Engineer: The target is a bacterial TIGR00725 family protein.

Target sequence: MMIGVIGGETCSPAEGESAFAVGRELAARGHTLVCGGRGGVMREACRGARSEDGVTVGILPGDDRADMNEFVTIPIVTGIGFARNTMIPRTADALVAVGGRYGTLSEIAFALIAGKPVVTMGSWDLTLPDGATAPLVSCDDAGAAIDACERLAAGAS

Starting minibinder: SLAWLNNPELAQKVLRAIEIIEAILEAMQKEEAAGLDPEEEDEDDDEIDELIARMLKAPPEEQERLYPRLLALFRRRFERRAAQ

Co-folded model of the target and the binder:
Amino acid sequence: MMIGVIGGETCSPAEGESAFAVGRELAARGHTLVCGGRGGVMREACRGARSEDGVTVGILPGDDRADMNEFVTIPIVTGIGFARNTMIPRTADALVAVGGRYGTLSEIAFALIAGKPVVTMGSWDLTLPDGATAPLVSCDDAGAAIDACERLAAGAS
Amino acid sequence: SLAWLNNPELAQKVLRAIEIIEAILEAMQKEEAAGLDPEEEDEDDDEIDELIARMLKAPPEEQERLYPRLLALFRRRFERRAAQ
């Protein structure tokens, strides 16, 4: 499946370790990583996926590949700026949000609007309307995060 | 589903979260329209994150009191970056 990884363009060491482990785990399971292709969480997730020879898709906002991290294998140069952040949740089957700031909060919102499940690791905790399975699940480790992605994506079809 | 529309308390929580998200998107769009990269970090980002986290947990009257501060922080971020 395609798993989106979203998070800050810079990250703490702990966030970087989580992102790397998520990328490694999803690639080891034969999934494809999709992200914004830039630094921080995105770079560390791509690095993790590459450690397992995984495919990494980077959806870049600018007019060229200049800000692409070195672990992206398939760059997509969009030229649409921040609106490219809507493409990641539309493309992914499920998303993992690792830490991040208010820009990451907006990407989580786009994923929820698109009806895509989001797994959080030390990220935003949103209270959603009662009465249904929450599309936002908190996890503490990469194995559990990818397990949740697989389970929730299967239930969303 | 639309079941949450028939629950006034849930509907208010959703509307307030939407207002915060719209403020974020408007700020990002404004920076992009000015030729800035909204994904670049700024010295006010920690304060913005903390304020949003507080607003998401706050009762409605506190959210309304804090909302102008959120807009002011985004304006300050924009003005600092546009002056560079």

The structures and binding effects discussed here are computed predictions, which only experiments could confirm.

What does Q29->A + F74->L do to the binder?

Analyst: Q29 is in helix 1 and F74 in helix 3, but the starting binder has no reliable placement on the target, so neither has assignable contacts. The pair is predicted to be deleterious. The placement stays uncertain, and the two effects cannot be separated.

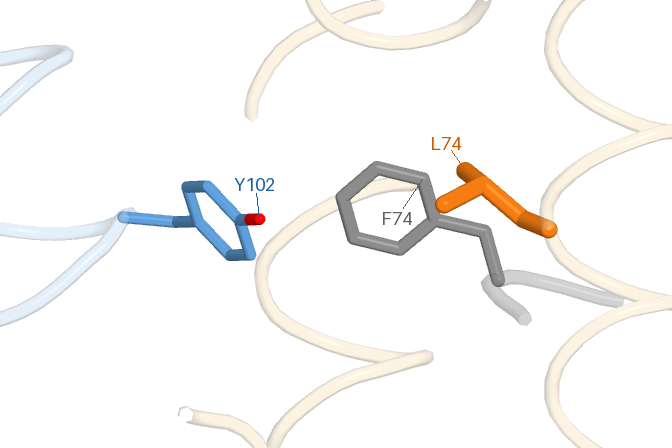
Binder mutation F74->L near target Y102, with the old side chain gray, the new one orange and the target blue. These views use one predicted model apiece and draw its polar contacts as dashes; some don't hold up in repeat predictions, and the text doesn't count them.

Engineer: And F74->L alone?

Analyst: This trades an aromatic ring with no known partner for a smaller, branched side chain. It too is predicted to be deleterious, with no dependable contacts to explain why. The starting sequence remains the template, the best design so far, on which further mutations are made.

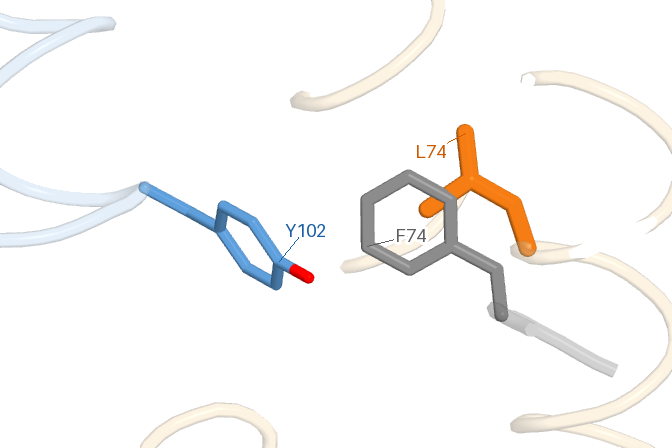
Binder mutation F74->L, shown with target Y102.

Engineer: What about K13->W in helix 1?

Analyst: The lysine's contacts are likewise unresolved. Tryptophan is predicted to be beneficial, and this design becomes the template. The binder now takes a defined position, with W13 against target L126 and L128. A broad ring probably covers these greasy loop residues better than a flexible, charged lysine can.

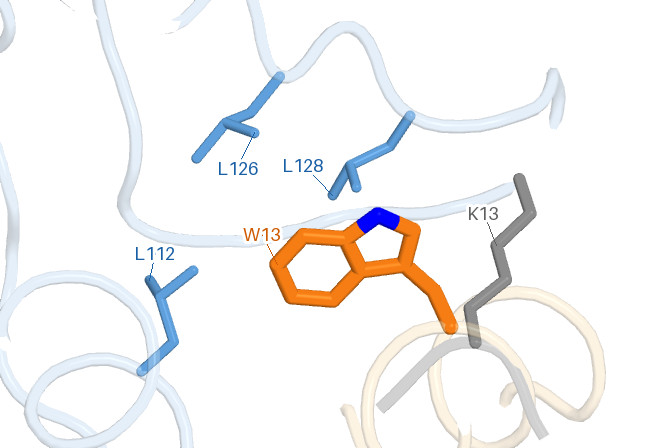
K13->W beside target L112, L126 and L128, with the old binder superimposed on the new pose.

Engineer: One turn along that helix, how does A17->L fare?

Analyst: A17 makes no consistent contact with the target. The mutation is predicted to be strongly beneficial and joins the template. L17 rests on target A109, suggesting that leucine spans a gap alanine is too short to fill. Elsewhere, binder W4 meets target L112, binder L56 meets target W124, and binder W13 hydrogen-bonds to the backbone of target T127, so the whole binder may be better seated.

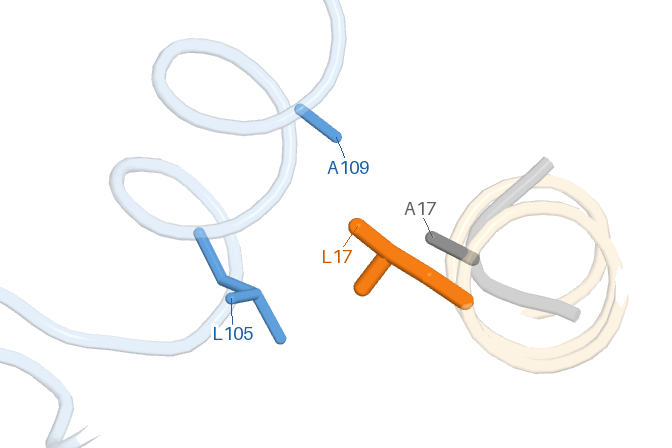
Binder mutation A17->L with target L105 and A109.

Engineer: What happens with V14->M, also in helix 1?

Analyst: V14 only grazes target I113. Methionine here is predicted to be beneficial, so it is carried forward. M14 lies against both L112 and I113 of the target. Its longer, flexible side chain likely reaches a nonpolar patch that valine leaves mostly uncovered.

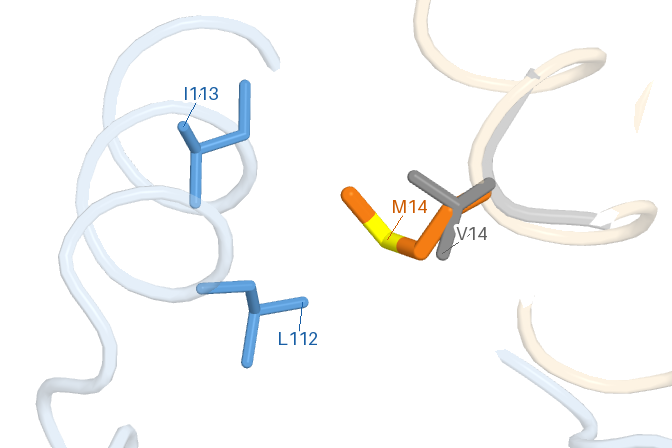
Binder mutation V14->M with target L112 and I113.

Engineer: How about F74->W?

Analyst: In the current template, binder F74 sits against target Y102. The change is predicted to be strongly deleterious, and phenylalanine stays. W74 still touches Y102, but binder E41 loses its salt bridge to target R101, binder D49 its hydrogen bond to the Y102 backbone, and binder I52 its packing on that tyrosine. The larger ring may push these neighbors out of position.

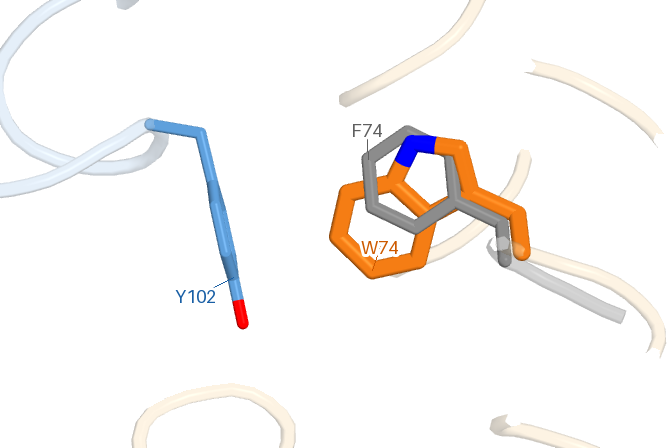
Binder mutation F74->W beside target Y102.

Engineer: And R77->M, in the same helix?

Analyst: Binder R77 hydrogen-bonds to target Y102. Replacing it is predicted to be strongly deleterious, and the binder can no longer be placed reliably. Methionine lacks arginine's hydrogen-bond donors and its charge, and either loss could matter. The template keeps R77.

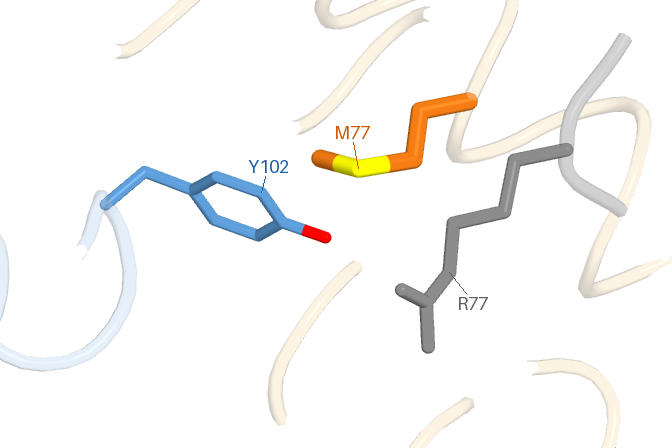
R77->M near target Y102, with the variant overlaid on the template's pose.

Engineer: What does P38->I do in the loop after helix 1?

Analyst: The proline lightly brushes target F82. This design is predicted to be deleterious and is set aside. I38 contacts target Y102 instead, and the interface shifts: binder M28 and E39 reach target G103, and binder I24 reaches target L105. Meanwhile binder L17 leaves L105, and binder E32 leaves target G81 and F82. Proline's rigidity may support a more favorable loop shape.

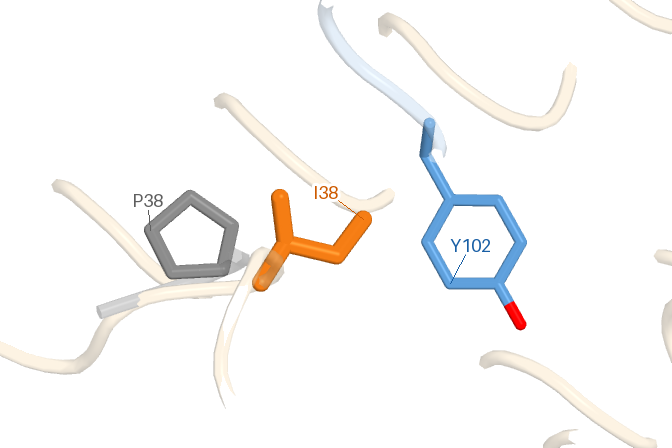
P38->I near target Y102, with the old binder superimposed on the new pose.

Engineer: How does I24->L compare with the template?

Analyst: I24, in helix 1, leans on target Y102. Leucine is predicted to be deleterious, so isoleucine remains. L24 touches target F82 as well as Y102, while binder L56 loses target L126. Different branching may tilt the binder a little, and an extra local contact need not improve the whole interface.

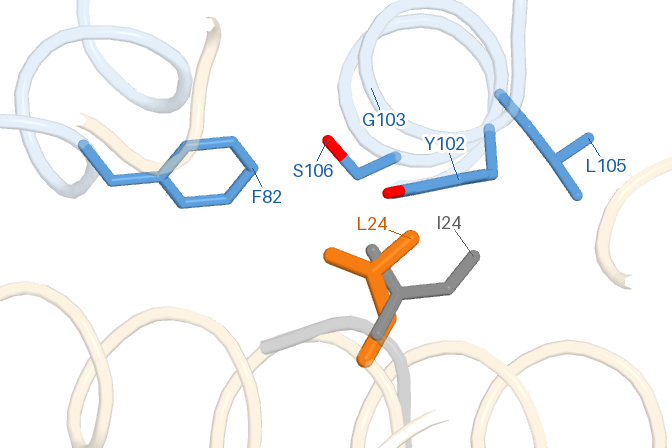
Binder mutation I24->L among target F82, Y102, L105 and S106.

Engineer: What about N7->D + L10->A?

Analyst: N7, in the binder's opening loop, skims target G131 and A132, while L10 in helix 1 rests on A132. Together the mutations are predicted to be beneficial, and both enter the template. D7 keeps the same light contacts, and A10 just reaches target L128 and A132. Binder L2 gains target G115 and binder W4 gains target L128 and T133, though the hydrogen bond from binder W13 to target T127 goes. The binder's N-terminus may settle closer, but neither mutation can be credited alone.

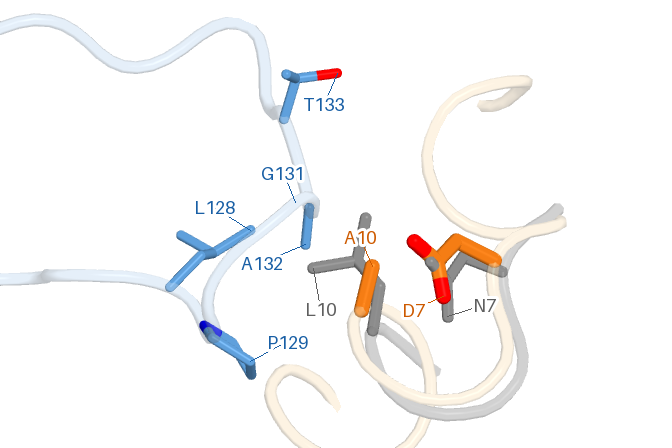
Binder mutations N7->D + L10->A with target L128, P129, G131, A132 and T133.

Engineer: In helix 2, what comes of D49->W?

Analyst: D49 lies against target R101 and W124, forms a salt bridge with R101 and hydrogen-bonds to the backbone of target Y102. The swap is predicted to be strongly deleterious and is not kept. W49 preserves the packing but neither polar interaction, which is the likely cost. New contacts elsewhere, such as binder M28 with target Y102, come alongside losses, such as binder L56 with target L126.

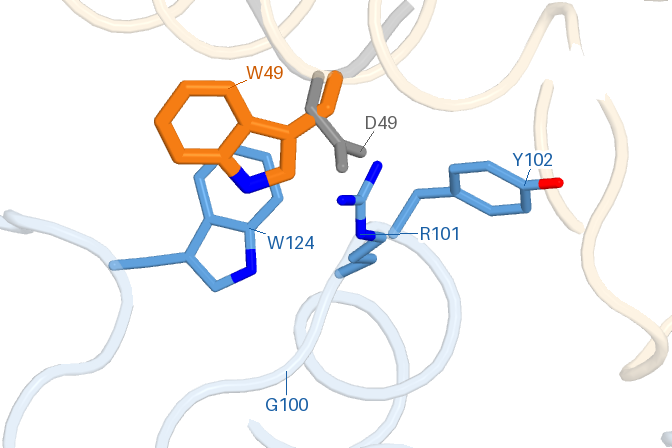
Binder mutation D49->W with target R101, Y102 and W124.

Engineer: And the pair I21->V + E39->D?

Analyst: I21 in helix 1 touches target L105, S106 and A109. E39, in the binder's loop, forms salt bridges with target R38 and R84, near the like-charged target E9. The combination is predicted to be neutral, leaving the template unchanged. V21 gives up L105 and D39 gives up R84. Binder P38 also leaves target F82, and binder D49 loses its hydrogen bond to target Y102. These contacts seem dispensable here, although the two mutations could offset each other.

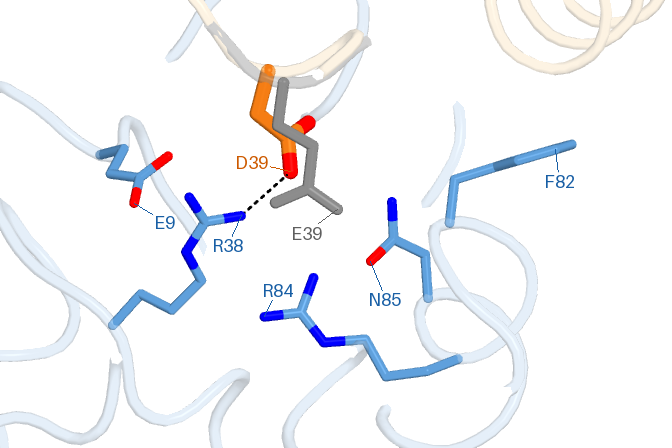
Binder mutation E39->D with target E9, R38, F82 and R84.

Engineer: What if the mutation is D49->K?

Analyst: Again the starting point is an aspartate paired with target R101 and bonded to the target Y102 backbone. Lysine is predicted to be deleterious, so D49 stays. K49 retains only target W124, and other contacts reshuffle, with binder W4 losing target T133, for example. A positive side chain cannot pair with arginine. Both replacements at this position suggest that the carboxylate matters.

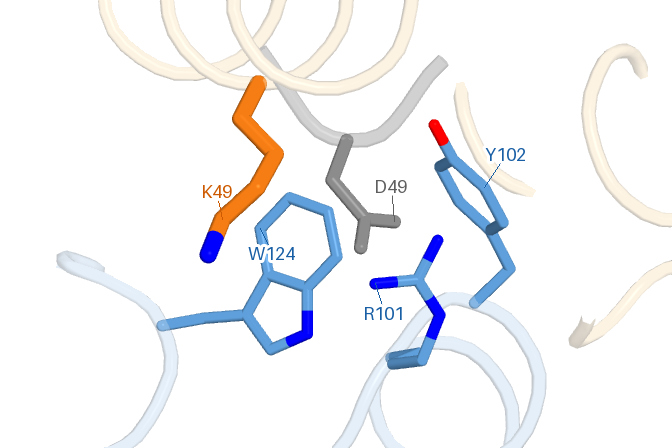
Binder mutation D49->K with target R101, Y102 and W124.

Engineer: Next door, how does I48->W do?

Analyst: Binder I48 packs against target Y102. This mutation is predicted to be strongly deleterious and is dropped. No trustworthy binding arrangement remains, so there are no new contacts to read. Tryptophan may be too bulky for the space beside the tyrosine.

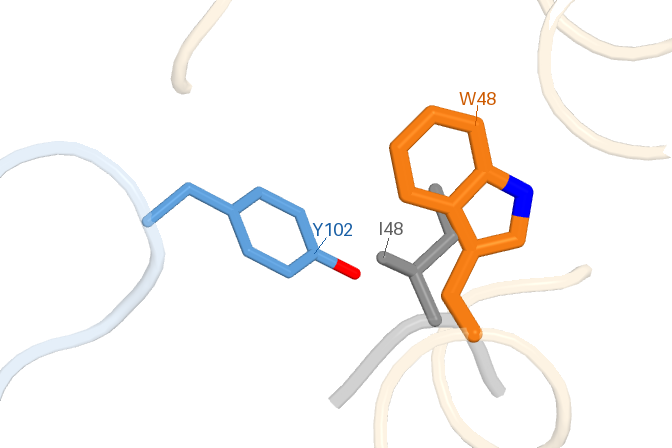
Binder mutation I48->W beside target Y102.

Engineer: What about I48->L + I52->K?

Analyst: Both helix 2 isoleucines touch target Y102, and I52 also meets target W124. The design is predicted to be strongly deleterious, so the template keeps both. The binder's position becomes uncertain. Burying a lysine between aromatic residues could be costly, but the changed shape at position 48 could also be responsible.

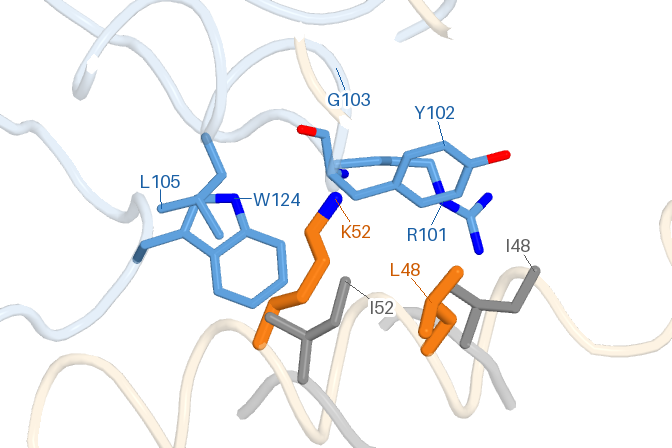
I48->L + I52->K near target R101, Y102, L105 and W124, with the variant overlaid on the template's pose.

Engineer: And D45->P, earlier in helix 2?

Analyst: D45 both touches target Y102 and hydrogen-bonds to it. Proline is predicted to be strongly deleterious and is not adopted. The complex loses its defined arrangement. Proline cannot make that side-chain hydrogen bond and, lacking a backbone NH, may also disturb the helix.

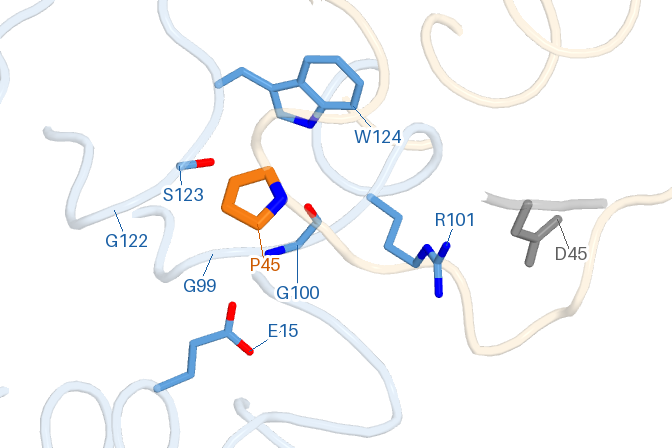
D45->P near target G100, R101 and W124, with the variant overlaid on the template's pose.

Engineer: What does I21->G do?

Analyst: It removes the side chain that touches target L105, S106 and A109. The effect is predicted to be neutral, and the template stays as it is. G21 makes only glancing contact with target S106 and F110, and binder Q29 loses target F82. However, binder L2 gains target I113, while binder S1 and W13 hydrogen-bond to the target backbone at A156 and T127, respectively. These gains may compensate. As the valine design also suggests, position 21 seems to tolerate a smaller residue.

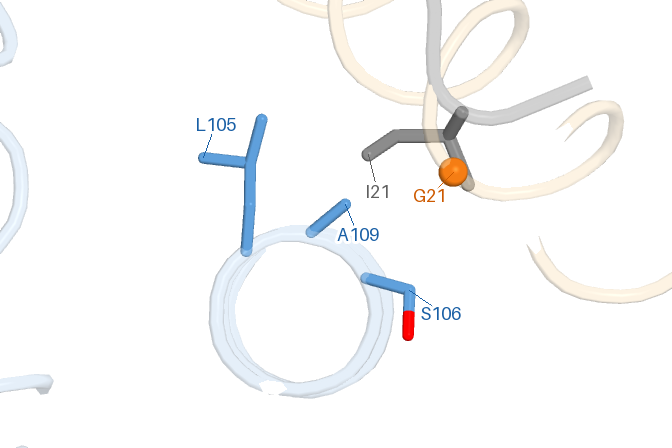
Binder mutation I21->G with target L105, S106 and A109.

Engineer: How does W13->L fare?

Analyst: Binder W13 now spans target L112, L126, L128 and P129. Leucine is predicted to be deleterious, so tryptophan stays. L13 reaches only L126 and L128, and binder L2, M14 and I18 lose target G115, A109 and I113, respectively. This patch apparently rewards the breadth of the ring as well as its hydrophobicity.

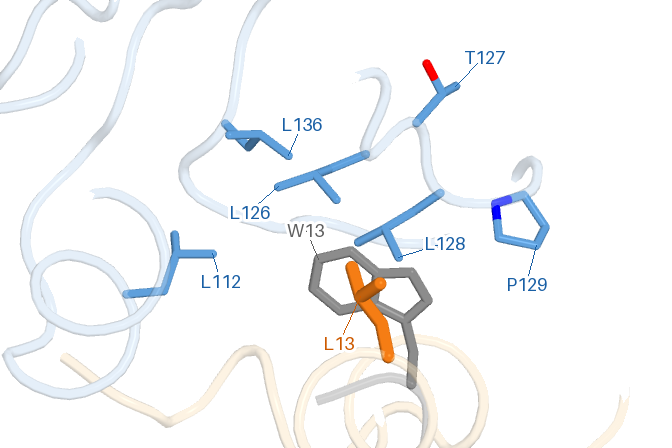
Binder mutation W13->L with target L112, L126, L128 and P129.

Engineer: Which design is best overall?

Analyst: The one carrying N7->D + L10->A + K13->W + V14->M + A17->L. Relative to the start, this set is predicted to be strongly beneficial, and the interface is modelled with confidence.

Final sequence: SLAWLNDPEAAQWMLRLIEIIEAILEAMQKEEAAGLDPEEEDEDDDEIDELIARMLKAPPEEQERLYPRLLALFRRRFERRAAQ

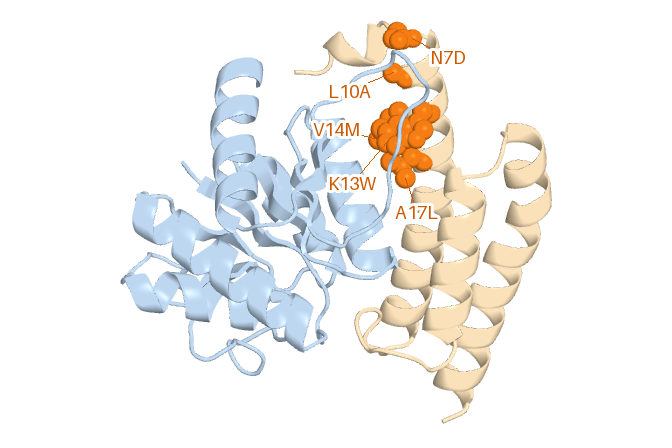
The final complex, with the target pale blue, the binder pale orange and side chains that differ from the start as orange spheres.

Engineer: So what does this target want from a binder?

Analyst: The predictions favor nonpolar side chains with enough reach along binder helix 1: tryptophan at 13 for the target patch around L126 and L128, methionine at 14 for target L112 and I113, and leucine at 17 for target L105 and A109. Binder D7 and A10 are favored as a pair, while position 21 can be small.

Around target R101 and Y102, they favor a close fit with matched polar groups. Binder I24, I48, I52 and F74 surround the tyrosine, binder D45 and R77 hydrogen-bond to it, and binder D49 supplies a negative charge for the arginine. The predictions argue against crowding this region with tryptophan, removing its polar partners, putting proline at binder position 45 or exchanging the loop proline at 38 for isoleucine. Even isoleucine to leucine at 24 is disfavored, so side-chain shape appears to matter here along with chemistry.